# Antibody Fv variants against a Bacteroidota PLAT domain-containing protein

The site on this PLAT domain-containing protein from Bacteroidota poses a problem of mixed chemistry. Its strands and adjoining loops display basic, acidic and nonpolar side chains close together, and a binder must compensate for the water it strips from each polar group it covers.

Target sequence: MKKHFTKLIKSGGRLREFNFRKLASPNDNLFHVDVSDDRGNRIIFKVKKDNGSWKIEETGLPKWVYEVEDSLREAIEE

Starting Fv: VH: QVQLVQSGAEVKKPGSSVKVSCKASGGTFSIYRIHWVRQAPGQGLEWIGRILPAIDGTNYNQKFKGRATITADKSTSTAYMELSSLRSEDTAVYYCAREPLGEDDDGEYWGQGTLVTVSS VL: QIQLTQSPSSLSASVGDRVTITCSASSSDILIYWYQQKPGKAPKAWIYYVDNLASGVPSRFSGSGSGTDYTLTISSLQPEDFATYYCQQRDGNTGTFGGGTKVEIK

The predicted pose of the binder on its target:
């Protein structure tokens, strides 16, 4: 499993730079992910493997982040 | 094989601008971050900023925000860094570098450097 | 806004010595890269992602650390290891460098 990588993922109608960093955790089950919104503000969130599935941990992020959860999972599992 | 070739040395007067180019060959260009780094004589490395050409995504060291402009031309696989309002302290070798996509990519590549001398 | 403090700024050591260079960050949970630079040359990526040696780097080099404190270690210094070493924080958005450590062989 890669520790750090970048994926370009179309989200909310735009190609966006998602940066992934594996965080130290007992089960290798946590990633720090960041992406910039349309105004250049950095959105930071975590993706955690729980019950066999990688899911976004935070609530309240923009809808276009949640739209690509499957793509985030695929990027982590590559 | 990936290679980054930079434009030649420049001598500039204070108050002017310089634009350094960095042409990439031997690989895919648009999806790789290109960083600009400088080194004044006898000094350490200083990060200026970077661009991801595919999305024109830039980030700058706050010290240079307002003076540095980083751009890319995907059709020529060339990145540019322009620094305005030059001062003698801007005398340095300016490098471009291509960041790998991740730990299983083929590594980081650096240009040969471009000496920019600012003197009156 | 992250600051990286390298220490020492310079050192002299004998061939065969164990050398340790430190890099301290103003915030935690960062990825540290290390670079080797010889006079008149562009820097070379030396260690990726805290502890992964770049291709061709001798096994006497190692990286370690977590949180705010990171190290580059040379287990048995060789004459060709004379260089300046820099740490850099990368997170995809920034690329701040430390001040560098000049290693001189005595």
């Amino acid at each position: 499993m890669k520790k750090h990588f970048t994926k370009l993922i179309k989200s909310g109608g735009r190609l966006r730079e998602f940066n992934f960093r594996k965080l130290a955790s007992p089960n290798d089950n946590l990633f720090h992910v960041d992406v910039s919104d349309d105004r250049g503000n950095r959105i930071i969130f975590k993706v955690k493997k729980d019950n066999g599935s990688w899911k976004i941990e935070e609530t309240g992020l923009p809808k276009w982040v949640y739209e690509v959860e499957d793509s985030l999972r695929e990027a982590i599992e590559e | 094989q990936v290679q980054l070739v930079q434009s030649g040395a420049e001598v500039k007067k204070p108050g002017s601008s310089v634009k350094v180019s960095c042409k990439a060959s031997g690989g895919t260009f648009s999806i790789y971050r290109i960083h600009w780094v400088r080194q004044a004589p006898g000094q350490g490395l200083e990060w200026i900023g970077r661009i991801l050409p595919a999305i024109d995504g830039t980030n700058y060291n706050q010290k240079f925000k307002g003076r540095a402009t980083i751009t890319a031309d995907k059709s020529t696989s060339t990145a540019y860094m322009e620094l305005s309002s030059l001062r003698s302290e801007d005398t340095a070798v300016y490098y471009c570098a291509r960041e790998p996509l991740g730990e299983d990519d083929d590594g980081e590549y650096w240009g040969q450097g471009t000496l920019v001398t600012v003197s009156s | 806004q992250i600051q990286l403090t390298q220490s020492p700024s310079s050192l002299s050591a004998s061939v065969g010595d164990r050398v340790t260079i430190t890099c301290s960050a103003s915030s935690s949970d960062i990825l540290i890269y290390w670079y080797q630079q010889k006079p008149g040359k562009a820097p070379k990526a030396w260690i990726y992602y805290v502890d992964n040696l770049a291709s061709g780097v001798p096994s006497r080099f190692s990286g370690s650390g977590s949180g705010t404190d990171y190290t580059l270690t040379i287990s048995s210094l060789q004459p060709e290891d004379f260089a300046t070493y820099y740490c850099q924080q990368r997170d995809g958005n920034t690329g701040t460098f430390g001040g560098g450590t000049k290693v001189e062989i005595k």

All structures here are computed models, and the binding outcomes are predictions drawn from them, not measurements. Binder residues are marked HC (heavy chain) or LC (light chain), and numbering runs sequentially along each chain instead of following an antibody scheme. Each variant is built on and compared with the reference, the best design so far, which is initially the starting Fv.

## 1. LC N52Y

For LC N52Y, predicted binding is essentially unaffected. The CDR-L2 asparagine only grazes target K3, and tyrosine finds no lasting partner. Elsewhere, the hydrogen bond from LC N93 to target D34 is lost at no evident cost. Position LC 52 appears peripheral, and the substitution is not kept.

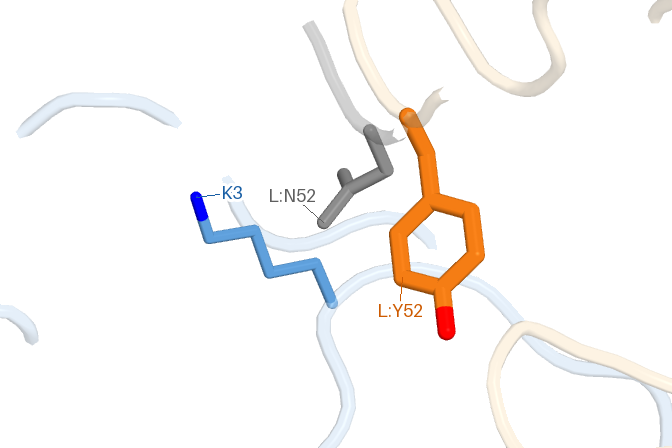
LC N52Y is shown near target K3, with the old side chain in gray, the new one in orange and target residues in blue. Here and below, any dashes link polar atoms that lie close in one sampled model; the description keeps to bonds found in a majority of the models.

## 2. HC R50L and HC E103R

Modelling HC R50L with HC E103R gives greatly impaired binding. In the reference, HC R50 in CDR-H2 forms a salt bridge with target E17, while HC E103 in CDR-H3 lies against target K3 and hydrogen-bonds to its backbone. The variant cannot be placed reliably on the target. Removing a charge partner and bringing arginine beside a lysine could each contribute.

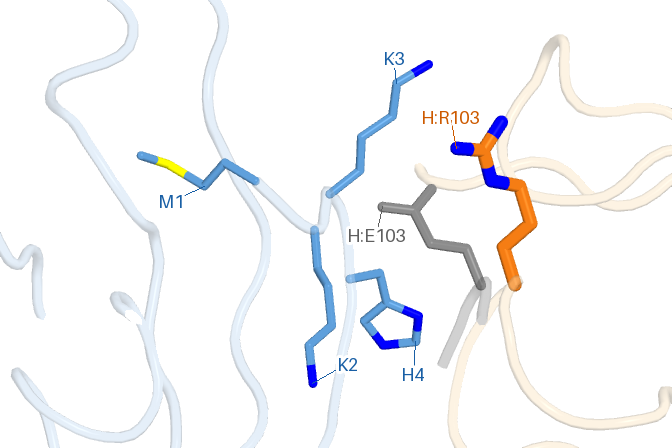
HC E103R is overlaid on the reference pose beside target M1, K2, K3 and H4.

## 3. HC R50A

With HC R50A, predicted binding comes out weaker than for the reference. Alanine has neither the reach nor the charge to pair with target E17, and the binding geometry becomes uncertain. Because the substitution stands alone, it supports a role for this arginine, most likely through its salt bridge.

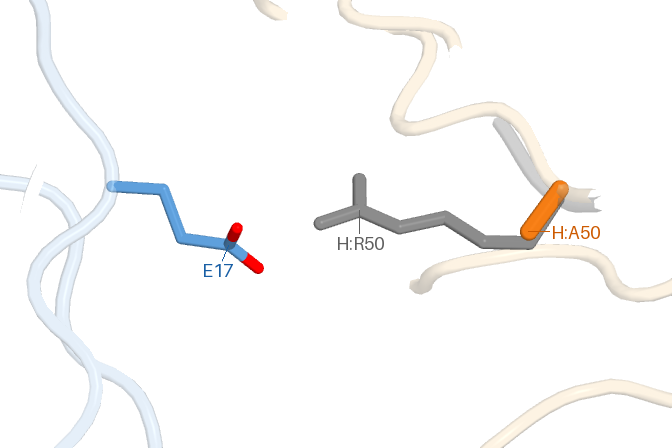
HC R50A is shown with target E17.

## 4. HC E103W

In the case of HC E103W, computed binding suffers severely. No dependable complex emerges to show what replaces the glutamate's contacts with target K3. A bulky, neutral indole is plausibly a poor match for a lysine-bearing loop with exposed backbone polar groups.

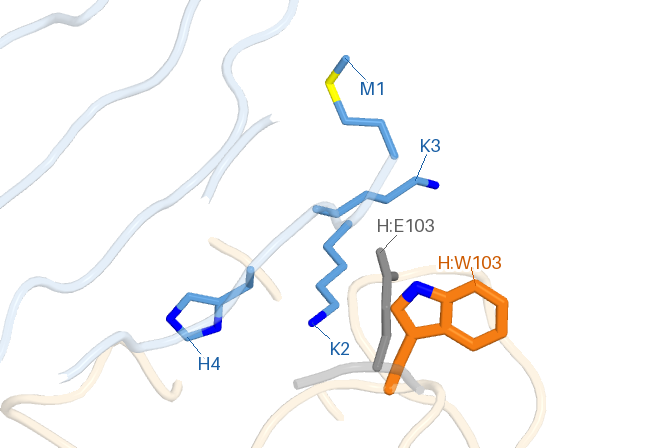
HC E103W is shown beside target M1 through H4.

## 5. HC R50G, HC D104N and LC Y49F

The prediction for HC R50G, HC D104N and LC Y49F is greatly impaired binding, with no well-defined complex. In the reference, HC R50 pairs with target E17, HC D104 in CDR-H3 brushes target K2, and LC Y49 in CDR-L2 rests against target H4. Arginine loss is a likely contributor, given variant 3, but the effects of losing the aspartate's charge and the tyrosine's hydroxyl cannot be separated from it.

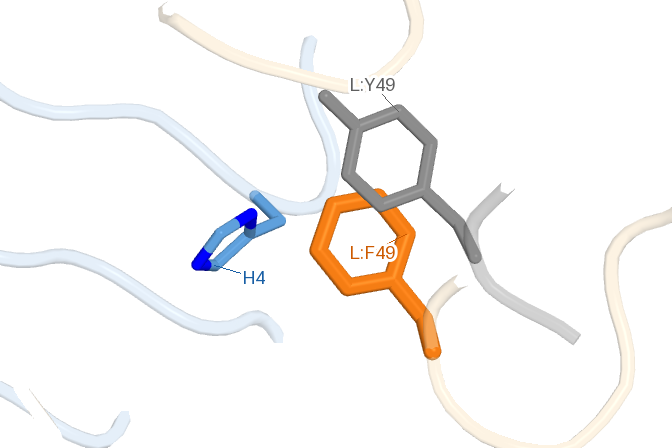
LC Y49F is shown with target H4.

## 6. HC L101S

With HC L101S, modelled binding falls below that of the reference. The CDR-H3 leucine makes a main-chain hydrogen bond to the backbone of target T6, whereas serine only skims target H4, F5 and T6. New packing between HC R33 and target T6 does not compensate. Serine has the same backbone groups, so the leucine side chain probably helps hold the loop in position against the target strand.

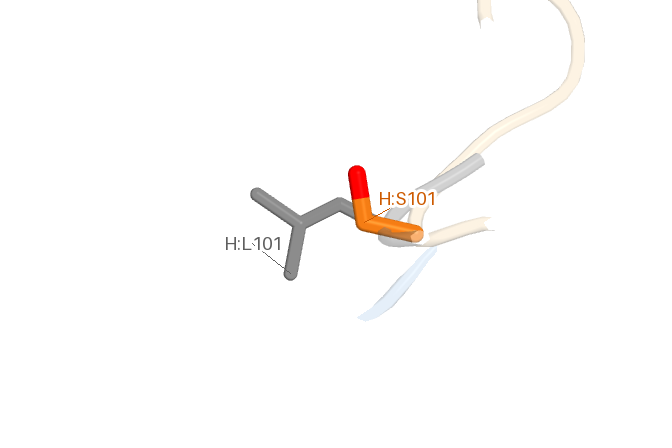
HC L101S is shown with no target residue near enough to be drawn.

## 7. HC R33Y and HC R50N

For HC R33Y with HC R50N, predicted binding suffers heavily. In the reference, HC R33 in CDR-H1 hydrogen-bonds to target T6 and N19, and both arginines form salt bridges with target E17. The variant's placement is unresolved. Tyrosine and asparagine can donate hydrogen bonds but are neutral, which presumably leaves the target carboxylate poorly compensated.

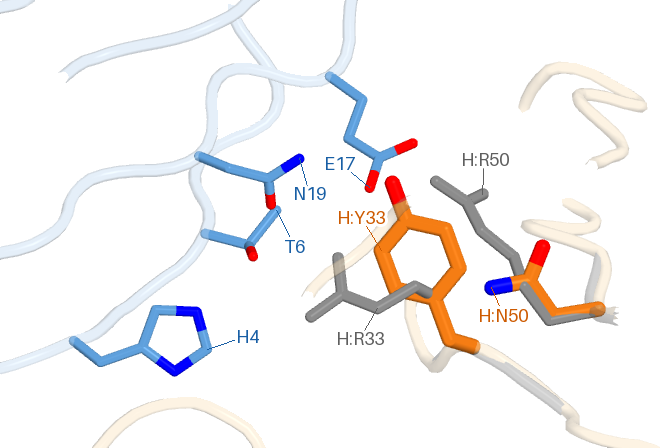
HC R33Y and HC R50N are overlaid on the reference pose with target H4, T6, E17 and N19.

## 8. HC R33N, HC R50G and LC D91Q

Modelling HC R33N, HC R50G and LC D91Q yields much poorer binding and no trustworthy arrangement of the complex. The arginines that pair with target E17 are gone, as is the CDR-L3 aspartate that pairs with target R42. Lost charge complementarity is a reasonable explanation, although each substitution's share is unknown.

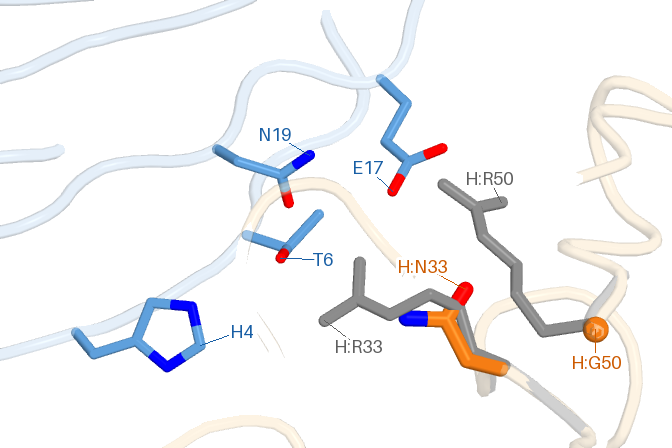
HC R33N and HC R50G are superimposed on the reference pose with target H4, T6, E17 and N19.

## 9. HC I55H

With HC I55H, binding is predicted to be far weaker than for the reference. The CDR-H2 isoleucine sits against target L15, a nonpolar strand residue, while the histidine variant has no reliable bound geometry. A flat, polar imidazole probably cannot reproduce this aliphatic fit and would be costlier to bury.

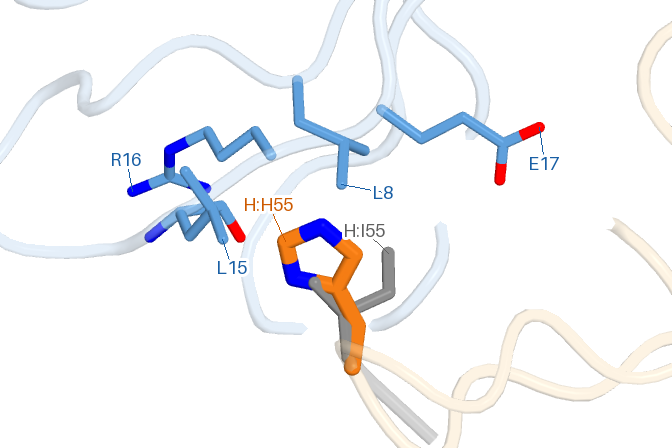
HC I55H is overlaid on the reference pose near target L8, L15, R16 and E17.

## 10. HC E103K and LC N52S

As for HC E103K with LC N52S, computed binding suffers. Lysine gives up the glutamate's packing and hydrogen bond at target K3, and serine loses the asparagine's faint contact with the same residue. Neither engages the target consistently, although HC R33 gains packing against target T6. Since LC 52 tolerates tyrosine, charge reversal beside the target lysines is the likelier cause, though it is not isolated here.

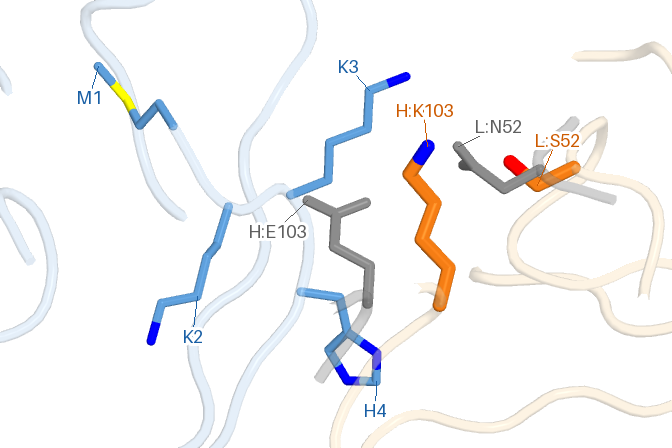
HC E103K and LC N52S are shown with target M1 through H4.

## 11. HC R33N, HC E103V and LC D91S

The model output for HC R33N, HC E103V and LC D91S is severely impaired binding, with the Fv's position left uncertain. In the reference, HC R33 engages target T6, E17 and N19, HC E103 holds target K3, and LC D91 pairs with target R42. Every replacement is shorter and uncharged, so the interface may weaken in several places at once.

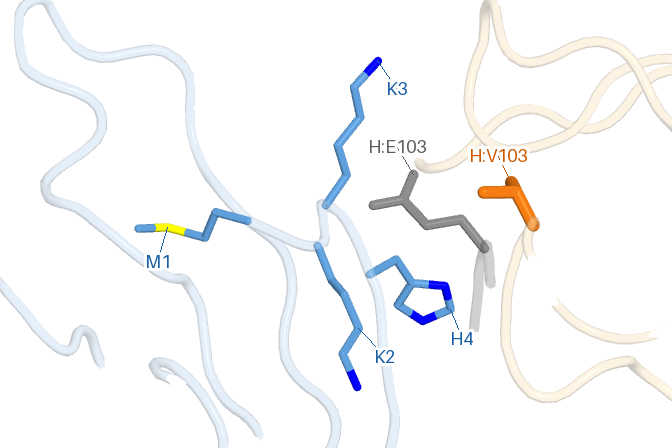
HC E103V is superimposed on the reference pose beside target M1 through H4.

## 12. HC S30T and HC R33K

With HC S30T and HC R33K, predicted binding comes out stronger than for the reference. Lysine preserves the hydrogen bonds to target T6 and N19 and the salt bridge to target E17, and adds packing against that glutamate. A flexible cation thus appears able to fill the arginine's role. Neither serine nor threonine at HC 30 in CDR-H1 contacts the target persistently, and LC N93 loses its hydrogen bond to target D34. The gain cannot be assigned to either substitution, and both pass into the new reference.

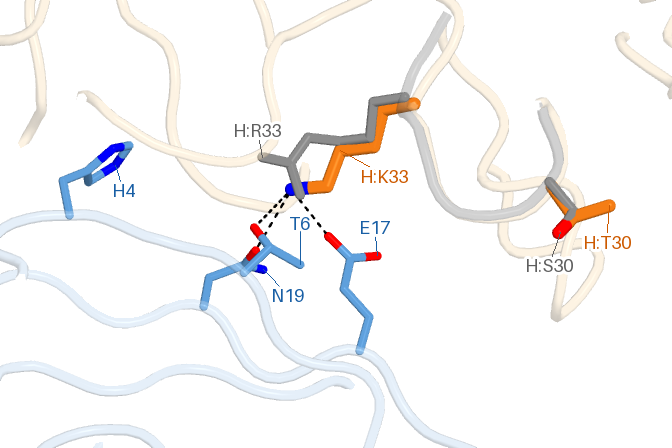
HC R33K and HC S30T are shown with target H4, T6, E17 and N19.

## 13. HC K33V, HC I55R and HC G102D

For HC K33V, HC I55R and HC G102D, modelled binding suffers greatly, and no credible complex is obtained. Valine cannot supply the lysine's polar bonds to target T6, E17 and N19. Arginine introduces charge where isoleucine lies against target L15 and E17, and aspartate replaces a CDR-H3 glycine that lightly meets target H4 and F5. Any of these could contribute, and none is kept.

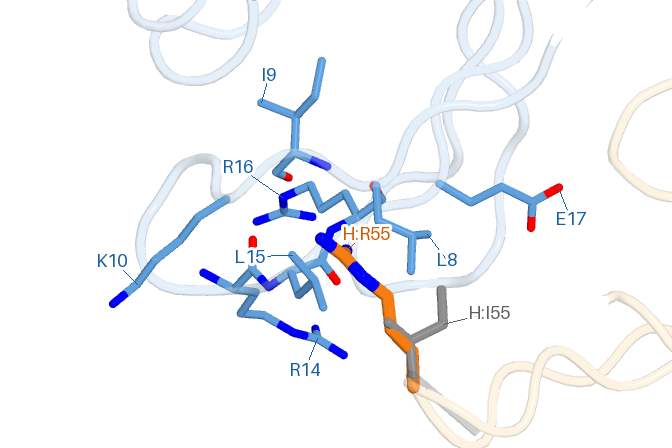
HC I55R is overlaid on the reference pose among target residues including L8, L15, R16 and E17.

## 14. HC G102S

Modelling HC G102S gives improved binding to the target. Glycine makes only glancing contact with target H4 and F5, whereas serine settles against target K2, although LC D91 loses packing against target R42. The small side chain may help by adding contact surface or by limiting the flexibility of CDR-H3. The gain belongs to this substitution alone, and the variant becomes the reference.

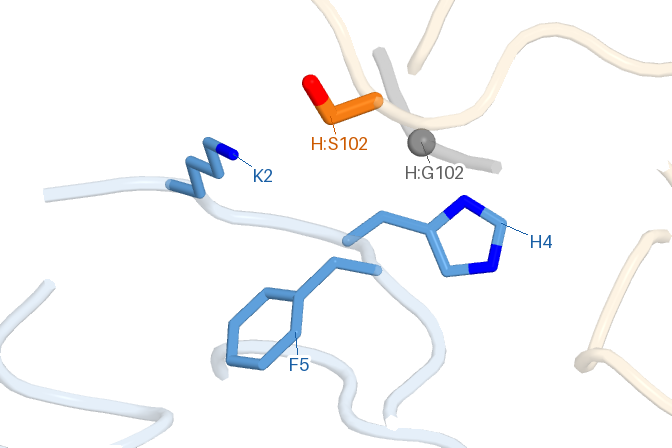
HC G102S is shown with target K2, H4 and F5.

## 15. LC L31D and LC Y33Q

With LC L31D and LC Y33Q, expected binding is about equal to that of the reference. In CDR-L1, aspartate retains the leucine's packing against target H4 and R21 without forming a salt bridge, and glutamine loses the tyrosine's marginal contact with target H4. This patch seems tolerant of a considerable change in polarity, unless the two effects cancel. Neither substitution is carried forward.

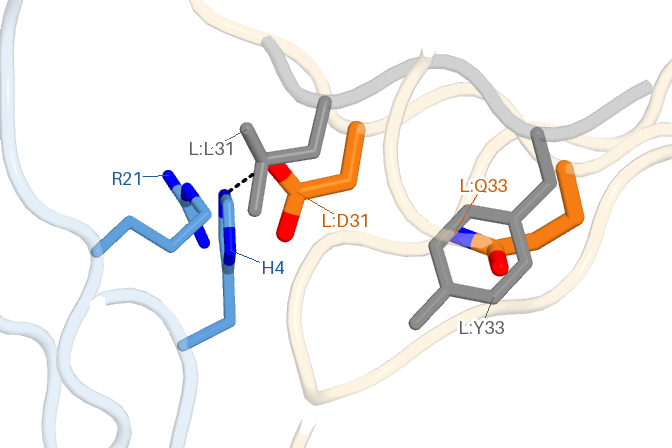
LC L31D and LC Y33Q are shown with target H4 and R21.

## 16. HC I31K, HC K33R and HC E103D

In the case of HC I31K, HC K33R and HC E103D, predicted binding improves. Aspartate keeps the glutamate's packing against target K2 and K3 and its hydrogen bond to the K3 backbone. It also bonds to the backbone of target H4 through both its side chain and its main chain. Elsewhere, HC L101 gains packing against target T6, and LC Y33 gains a hydrogen bond to target H4.

The restored HC R33 maintains the polar bonds to target T6, E17 and N19 but lacks the lysine's packing against T6, while HC 31 in CDR-H1 has no stable target contact before or after. The shorter acid may draw CDR-H3 closer to the target backbone, but its contribution is not isolated. All three substitutions enter the reference.

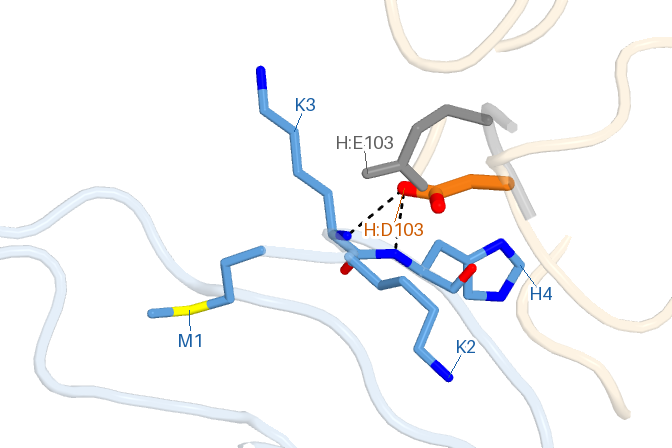
HC E103D is shown beside target M1, K2, K3 and H4.

## 17. HC L52R, HC D103Y and LC D29F

The prediction for HC L52R, HC D103Y and LC D29F is sharply impaired binding, with no settled orientation on the target. In the reference, HC L52 in CDR-H2 lies against target E17, HC D103 engages target K2 through H4, and the backbone of LC D29 in CDR-L1 hydrogen-bonds to target R21. An aromatic at HC 103 recalls variant 4, though crowding near target E17 or a distorted CDR-L1 could also matter.

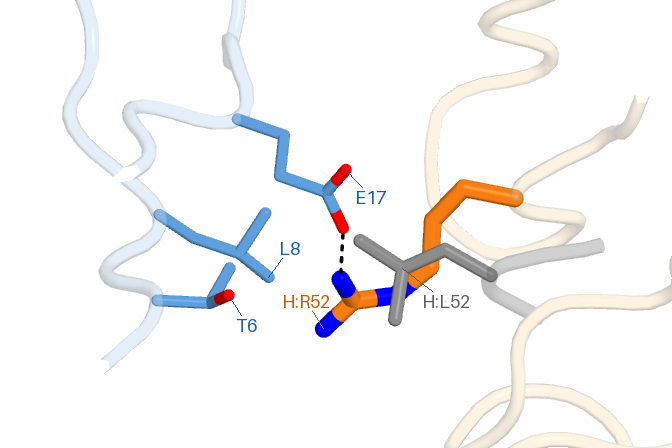
HC L52R is shown with target T6, L8 and E17.

## 18. HC L52I

With HC L52I, computed binding comes out far weaker than for the reference. Isoleucine still meets target E17 and also reaches target L8, while LC D51 gains a salt bridge with target K3. These contacts do not explain the loss. Branching nearer the backbone might strain CDR-H2, but that is conjecture, and leucine is retained.

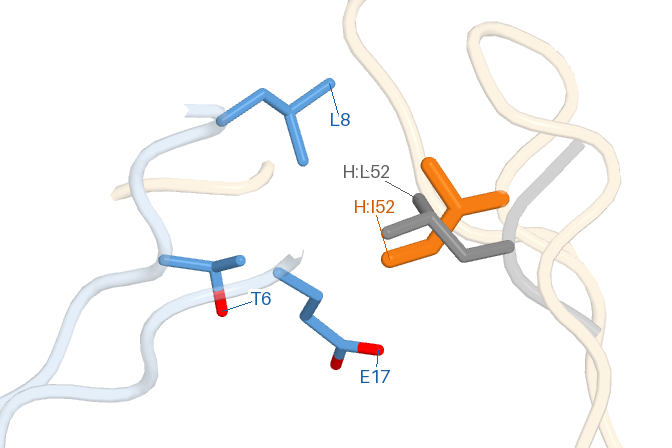
HC L52I is shown with target T6, L8 and E17.

## The final design and what the target favors

Variant 16 is the best design overall and is predicted to bind far better than the starting Fv. It carries HC S30T, HC I31K, HC G102S and HC E103D, with arginine restored at HC 33 and the light chain unchanged.

Final Fv: VH: QVQLVQSGAEVKKPGSSVKVSCKASGGTFTKYRIHWVRQAPGQGLEWIGRILPAIDGTNYNQKFKGRATITADKSTSTAYMELSSLRSEDTAVYYCAREPLSDDDDGEYWGQGTLVTVSS VL: QIQLTQSPSSLSASVGDRVTITCSASSSDILIYWYQQKPGKAPKAWIYYVDNLASGVPSRFSGSGSGTDYTLTISSLQPEDFATYYCQQRDGNTGTFGGGTKVEIK

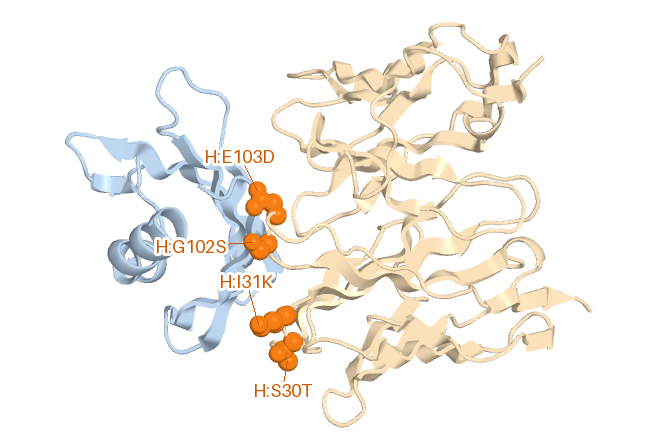
The whole final complex is shown with the target in pale blue, the binder in pale orange and side chains that differ from the start as orange spheres.

The predictions favor positive charge around target E17, supplied by arginine at HC 50 and by arginine or lysine at HC 33, which also bonds to target T6 and N19. Beside these, they favor aliphatic side chains of particular shape: leucine at HC 52, and isoleucine at HC 55 against target L8 and L15. In CDR-H3, they favor leucine at HC 101 for backbone pairing with target T6, serine over glycine at HC 102, and an acid at HC 103, probably aspartate, along target K2 through H4.

On the light chain, LC D91 pairs with target R42, though its importance is never tested alone, while LC 31 and LC 52 appear more permissive. The changes to avoid, according to the predictions, are removing the cations at target E17, placing polar or charged groups at HC 55, shrinking HC L101 to serine, putting aromatic or basic residues at HC 103, and replacing HC L52, even with its isomer.